# Fitting a two-helix minibinder to Psb27

Near the end of a helix in Psb27, a photosystem II lipoprotein from Synechocystis sp., sits a tyrosine that both helices of a 66-residue minibinder touch. Every structure and outcome here is a model's prediction, and nothing has been measured.

The target: CDSGTGLTGNYSQDTLTVIATLREAIDLPQDAPNRQEVQDTARGQINDYISRYRRKGDAGGLKSFTTMQTALNSLAGYYTSYGARPIPEKLKKRLQLEFTQAERSIERGV

The starting binder: MSDKEEQAREYVKRMKDILEDVGEDIMKEAGDDDDEDEAKKAFKKFKKIMEKNAKDFVKDILDDDD

That tyrosine is the target's Tyr82. Every swap below is in the binder, and each mutant is built on and compared with the best design so far, called the template.

## 1. Positions 14, 32, 42 and 43

How well does the binder bind with lysine in place of Arg14, glycine for Asp32, asparagine for Ala42 and histidine for Phe43? Arg14 touches target Thr67 and Thr70, Asp32 makes no steady contact, and the other two meet target Tyr82.

Probably better than before, so this becomes the template. Lys14 forms a salt bridge with target Glu98, and Asn42 adds packing against target Ser81. Either could contribute.

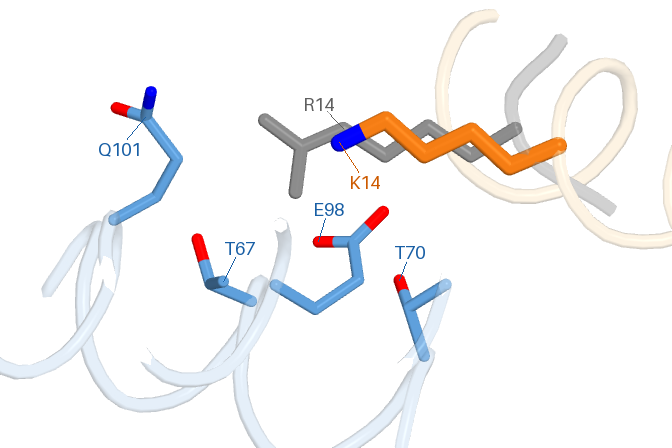
Lysine (orange) in place of Arg14 (gray), with target Thr67, Thr70 and Glu98 in blue. In every panel, a dashed line is a polar contact in that particular model; the text goes by what most predictions agree on, which may be fewer bonds.

## 2. Positions 7, 29, 46 and 50

Does serine in place of Gln7 and Met50, with arginine for Glu29 and glutamine for Phe46, raise binding? Phe46 lies across target Gly77, Tyr78, Ser81 and Tyr82, and Met50 against target Ser74. Gln7 hydrogen-bonds to target Thr66, while Glu29 grazes target Arg85.

It doesn't; predicted binding falls sharply. Gln46 keeps most of the ring's neighbours, but Ser50 leaves target Ser74. Polar side chains probably cover this patch poorly.

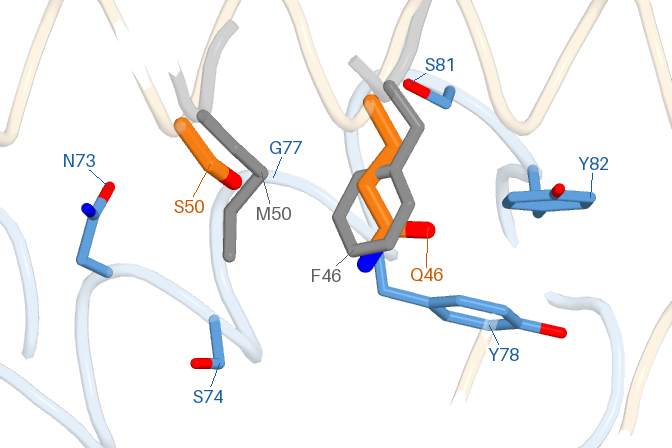
Glutamine for Phe46 and serine for Met50, with target Ser74, Tyr78 and Tyr82.

## 3. Positions 26 and 42

Would aspartate in place of Ile26 and leucine for Asn42 disrupt binding? Ile26 rests against target Tyr82, Arg85 and Pro88, and Asn42 against target Ser81 and Tyr82.

Yes, modelled binding weakens. Asp26 touches only target Lys90, and Leu42 only target Tyr82. Losing isoleucine's nonpolar packing is a likely cause.

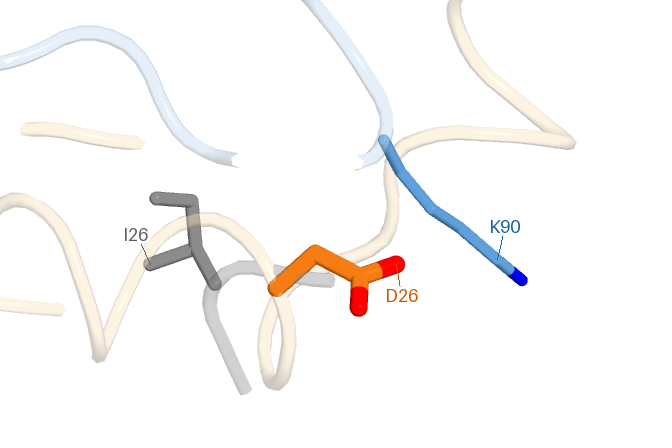
Aspartate for Ile26 near target Lys90, with the old binder laid onto the new pose.

## 4. Positions 11, 26, 37 and 42

Does it cost anything to put phenylalanine in place of Tyr11, with proline for Ile26, glutamate for Asp37 and alanine for Asn42? Tyr11 touches target Gln69 and Thr70 and hydrogen-bonds to target Asn73. Ile26 and Asn42 meet target Tyr82, while Asp37 has no steady partner.

Yes, predicted binding drops. Phe11 keeps the packing without the hydrogen bond, and Pro26 loses steady contact. Proline, which lacks a backbone NH, may also distort the helix.

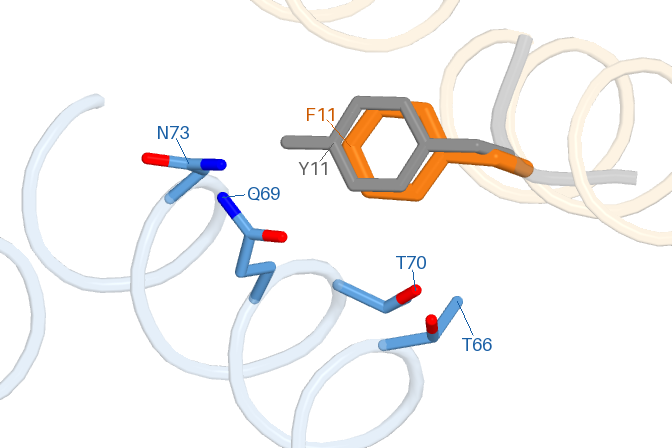
Phenylalanine for Tyr11, with target Gln69, Thr70 and Asn73.

## 5. Positions 25, 42, 53 and 57

How does a mutant with alanine in place of Asp25, glutamine for Asn42, glutamate for Asn53 and tyrosine for Phe57 compare? On the target, the old residues respectively touch Pro88 and Lys90; Ser81 and Tyr82; Asn73; and Gln69.

Its computed affinity closely matches the template's. Gln42 gains a hydrogen bond to target Arg85, perhaps offsetting those lost at binder positions 25 and 53.

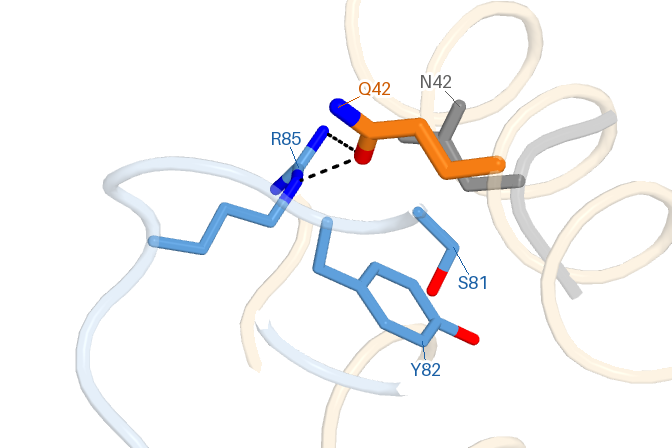
Glutamine for Asn42, with target Ser81, Tyr82 and Arg85.

## 6. Positions 11 and 39

True or false: phenylalanine in place of Tyr11, with leucine for Ala39, loosens binding? Tyr11 hydrogen-bonds to target Asn73, and Ala39 brushes target Tyr82.

False; predicted binding is slightly tighter, making this the template. Phe11 stays against target Gln69 and Thr70, so the hydroxyl seems dispensable. Leu39 only skims target Tyr82 and Arg85, leaving the gain without a clear explanation.

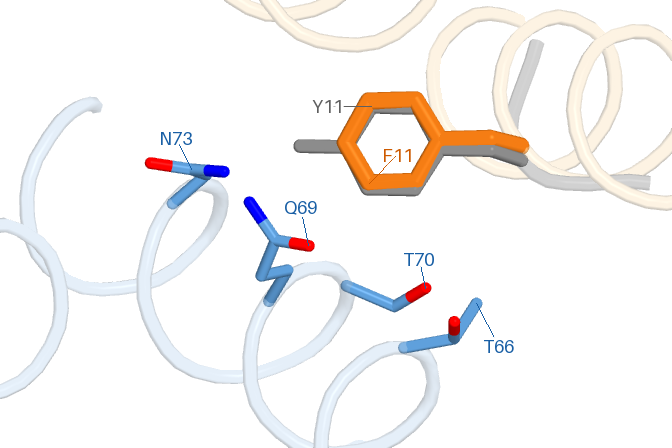
Phenylalanine for Tyr11, beside target Thr66, Gln69, Thr70 and Asn73.

## 7. Positions 17, 25, 34 and 65

How does binding fare with glutamate in place of Asp17 and Asp34, alanine for Asp25 and asparagine for Asp65? Asp17 grazes target Arg94, Asp34 pairs with target Arg85, Asp25 bonds to target Lys90's backbone, and Asp65 is free.

It is probably about as strong as before. The longer Glu17 makes a salt bridge with target Arg94, possibly balancing the backbone bond that Ala25 gives up.

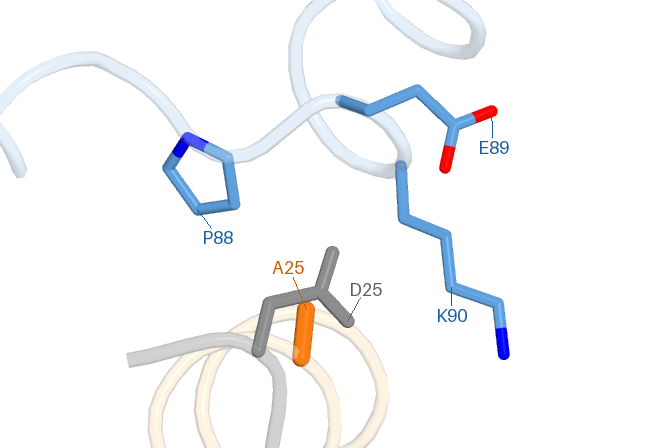
Alanine for Asp25, with target Pro88, Glu89 and Lys90.

## 8. Positions 14, 25, 42 and 57

Does binding rise with arginine in place of Lys14, alanine for Asp25, glutamine for Asn42 and lysine for Phe57? Their target partners include Glu98, Lys90, Tyr82 and Gln69, respectively.

It doesn't; modelled binding is flat. Arg14 keeps the bridge to target Glu98 but approaches the target's positive Arg94. Lys57 still lies against target Thr66 and Gln69, suggesting that a long chain can stand in for the ring.

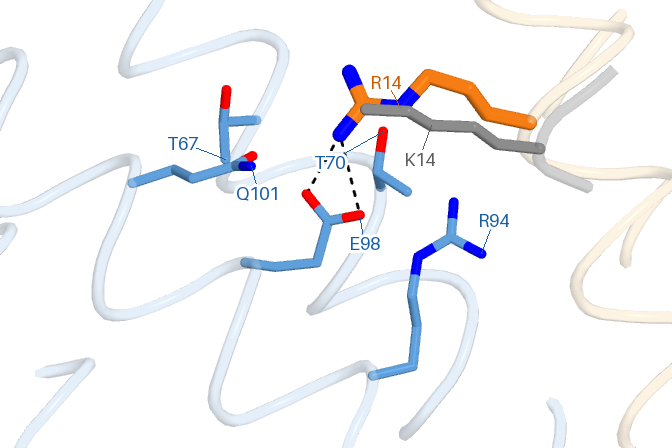
Arginine for Lys14, with target Thr70, Arg94 and Glu98.

## 9. Positions 25, 34, 42 and 65

Would glutamate in place of Asp25 and Asp34, aspartate for Asn42 and asparagine for Asp65 disrupt binding? The first three meet target Lys90, Arg85 and Tyr82, respectively, and the last has no partner.

No, predicted binding looks undisturbed. All three contacts survive, which may be why. Glu25 also bonds to target Glu89's backbone, without evident benefit.

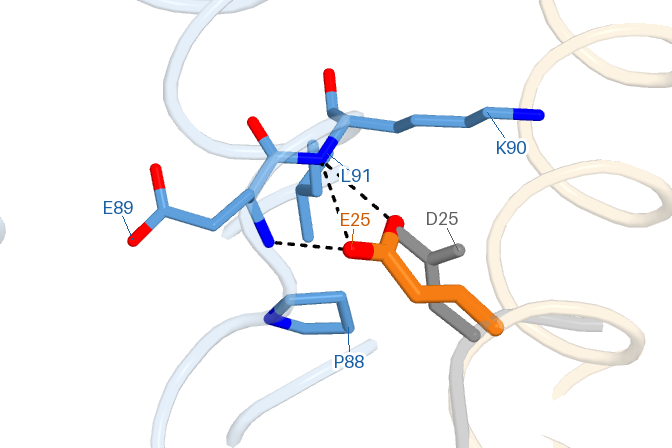
Glutamate for Asp25, with target Pro88, Glu89 and Lys90.

## 10. Positions 53 and 65

Does tyrosine in place of Asn53, with alanine for Asp65, cost us anything? Asn53 leans on target Asn73, while Asp65 makes no lasting contact.

No cost; computed binding holds. Tyr53 still touches just target Asn73, so its ring apparently finds little more to grip.

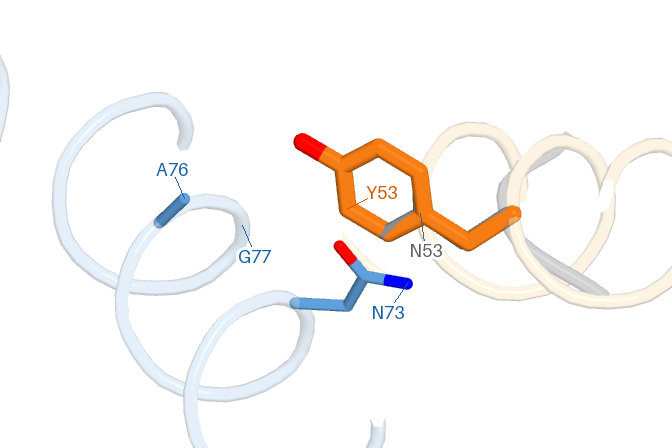
Tyrosine for Asn53, with target Asn73, Ala76 and Gly77.

## 11. Positions 14, 18, 46 and 65

How does affinity compare with histidine in place of Lys14, asparagine for Ile18, isoleucine for Phe46 and arginine for the free Asp65? Lys14 pairs with target Glu98, Ile18 touches target Ser74 and Arg94, and Phe46 covers target Gly77 and its surroundings.

The prediction falls far short of the template, with no reliable bound arrangement to inspect. Losing a charge, a nonpolar contact and a ring together may be too much.

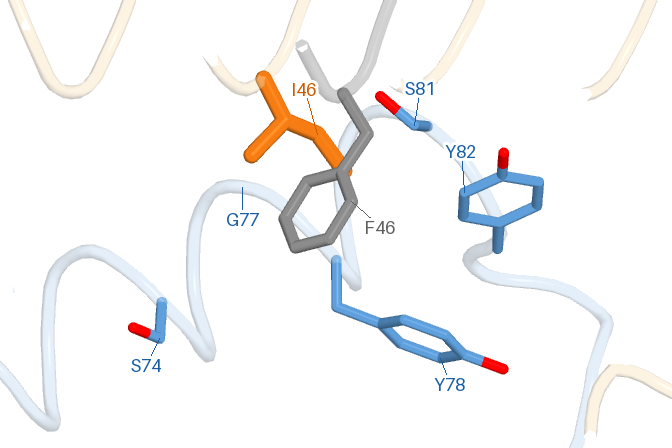
Isoleucine for Phe46, with target Gly77, Tyr78 and Tyr82.

## 12. Positions 3, 7, 17 and 59

True or false: leucine in place of Asp3 and Gln7, glutamate for Asp17 and alanine for Lys59 weaken binding? Gln7 skims target Thr66, Asp17 skims target Arg94, and the others lack steady contacts.

False; modelled binding is slightly tighter, and this becomes the template. Both leucines reach target Leu62, Leu7 also meets target Thr66, and Glu17 pairs with target Arg94. That salt bridge brings no net gain in mutant 7, so the nonpolar packing is a plausible contributor, though it is never tested alone.

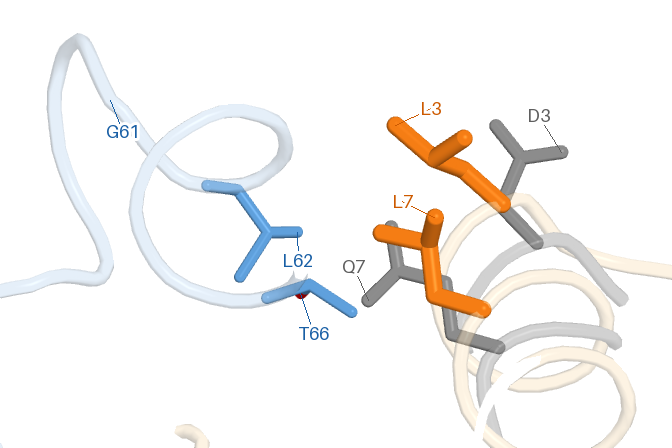
Leucines for Asp3 and Gln7, with target Gly61, Leu62 and Thr66.

## 13. Positions 25, 26, 34 and 57

How well does the binder do with alanine in place of Asp25, methionine for Ile26, glutamate for Asp34 and tyrosine for Phe57? Their target partners include Lys90, Tyr82, Arg85 and Gln69, respectively.

Probably about as well as before. Met26 preserves isoleucine's packing, as another nonpolar side chain might. Tyr57 adds a hydrogen bond to target Thr66, while Ala25 and Glu34 shed contacts.

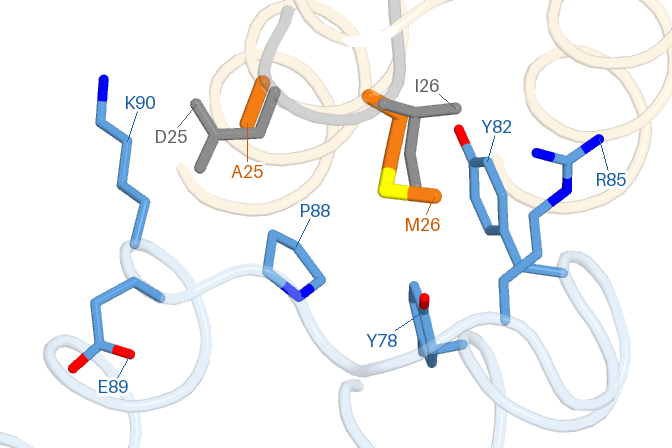
Methionine for Ile26 and alanine for Asp25, with target Tyr82, Arg85, Pro88 and Lys90.

## 14. Positions 11, 25, 46 and 57

Does leucine in place of Phe11, with tryptophan for Asp25 and serine for both Phe46 and Phe57, raise binding? The three phenylalanines line the target helix from Thr66 to Tyr82, and Asp25 bonds to the target backbone at Glu89 and Lys90.

It doesn't; predicted binding drops steeply, and no trustworthy complex emerges. Stripping out three rings probably removes too much packing, though the bulky tryptophan could also interfere.

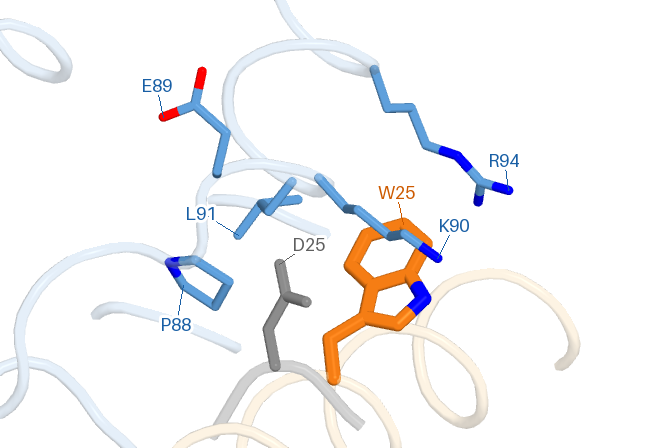
Tryptophan for Asp25, with target Pro88, Glu89 and Lys90.

## 15. Positions 34 and 53

Would glutamate in place of Asp34 and aspartate for Asn53 disrupt binding? Asp34 pairs with target Arg85, and Asn53 bonds to target Asn73's backbone.

No, computed binding is about the same. Both interactions disappear, but the binder's Asp35 now pairs with target Arg85, so neighbouring acids may cover for each other.

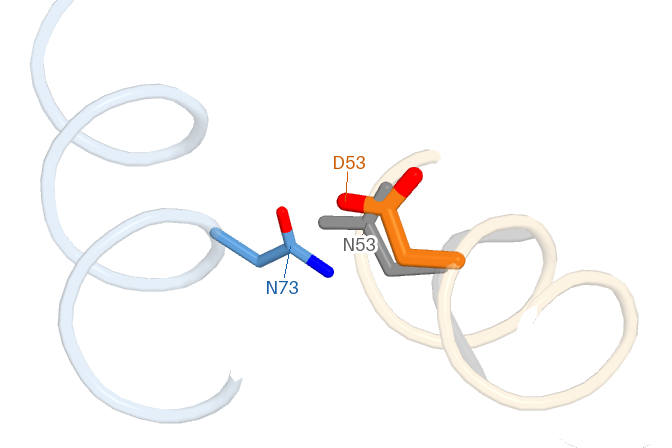
Aspartate for Asn53, beside target Asn73.

## 16. Positions 7, 25, 30 and 46

Is there a cost to histidine in place of Leu7, tyrosine for Asp25, glutamine for Ala30 and threonine for Phe46? Leu7 touches target Leu62, Asp25 holds target Lys90, Ala30 grazes target Arg85, and Phe46 reaches target Tyr78 and Tyr82.

Yes, the predicted loss is large. His7 and Gln30 gain contacts, but Thr46 reaches neither target tyrosine. Every mutant lacking Phe46 fares far worse, which implicates its ring, although other swaps always accompany it.

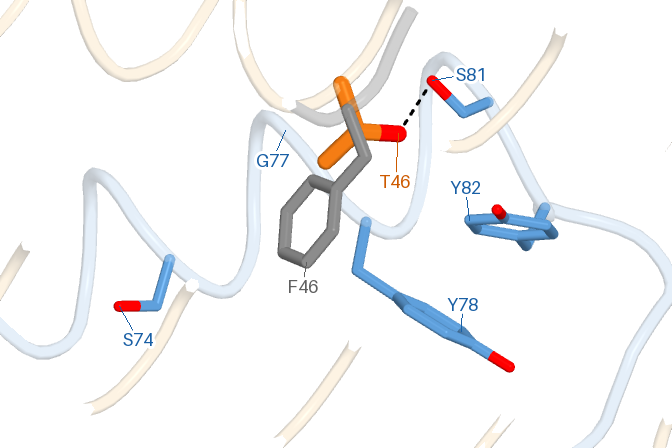
Threonine for Phe46, with target Gly77, Tyr78, Ser81 and Tyr82.

## 17. Positions 17, 29, 39 and 57

How does a mutant with aspartate in place of Glu17 and Leu39, glycine for Glu29 and asparagine for Phe57 compare? Glu17 pairs with target Arg94, and Glu29 with target Arg85, which Leu39 brushes. Phe57 covers target Thr66 and Gln69.

Its expected affinity falls short of the template's. Both aspartates form salt bridges, but Gly29 has none and may loosen its helix. Asn57 trades packing for a hydrogen bond to target Gln69, perhaps being too short to do what tyrosine and lysine manage.

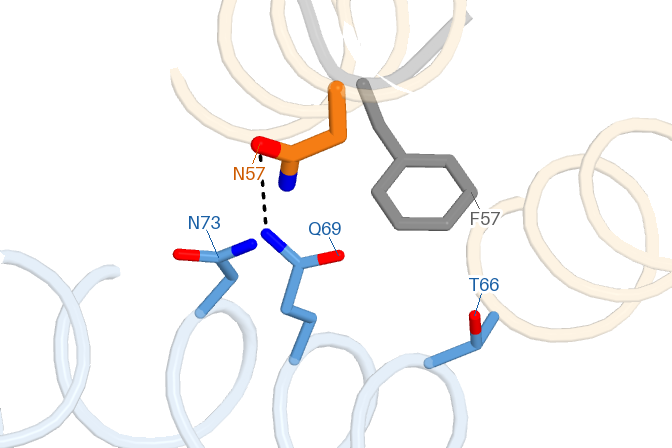
Asparagine for Phe57, with target Thr66, Gln69 and Asn73.

## What Psb27 wants from a binder

Mutant 12, which also carries the swaps of mutants 1 and 6, is the best design. It is predicted to bind far better than the start, with moderate confidence in its interface.

Its sequence: MSLKEELAREFVKKMKEILEDVGEDIMKEAGGDDDEDELKKNHKKFKKIMEKNAKDFVADILDDDD

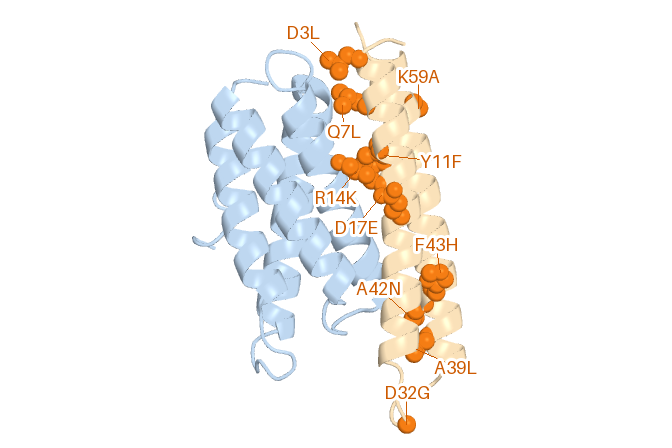
The final complex, with the target pale blue, the binder pale orange and side chains changed from the start as orange spheres.

The predictions favor a nonpolar core around target Tyr78 and Tyr82, with phenylalanine at binder position 46 and isoleucine or methionine at 26. Further along, they favor an aromatic ring at binder position 11, a ring or long side chain at 57 and, tentatively, leucines at 3 and 7 against target Leu62.

Around that core they favor complementary charges: a positive side chain at binder position 14 for target Glu98, and acids facing target Arg85, Lys90 and Arg94. Binder positions 25, 34, 42 and 53 tolerate some variation, and extra polar contacts there bring no clear predicted reward.

Although no swap is tested alone, the predictions argue against aspartate or proline at binder position 26, short polar residues at 57 and, above all, giving up the ring at 46.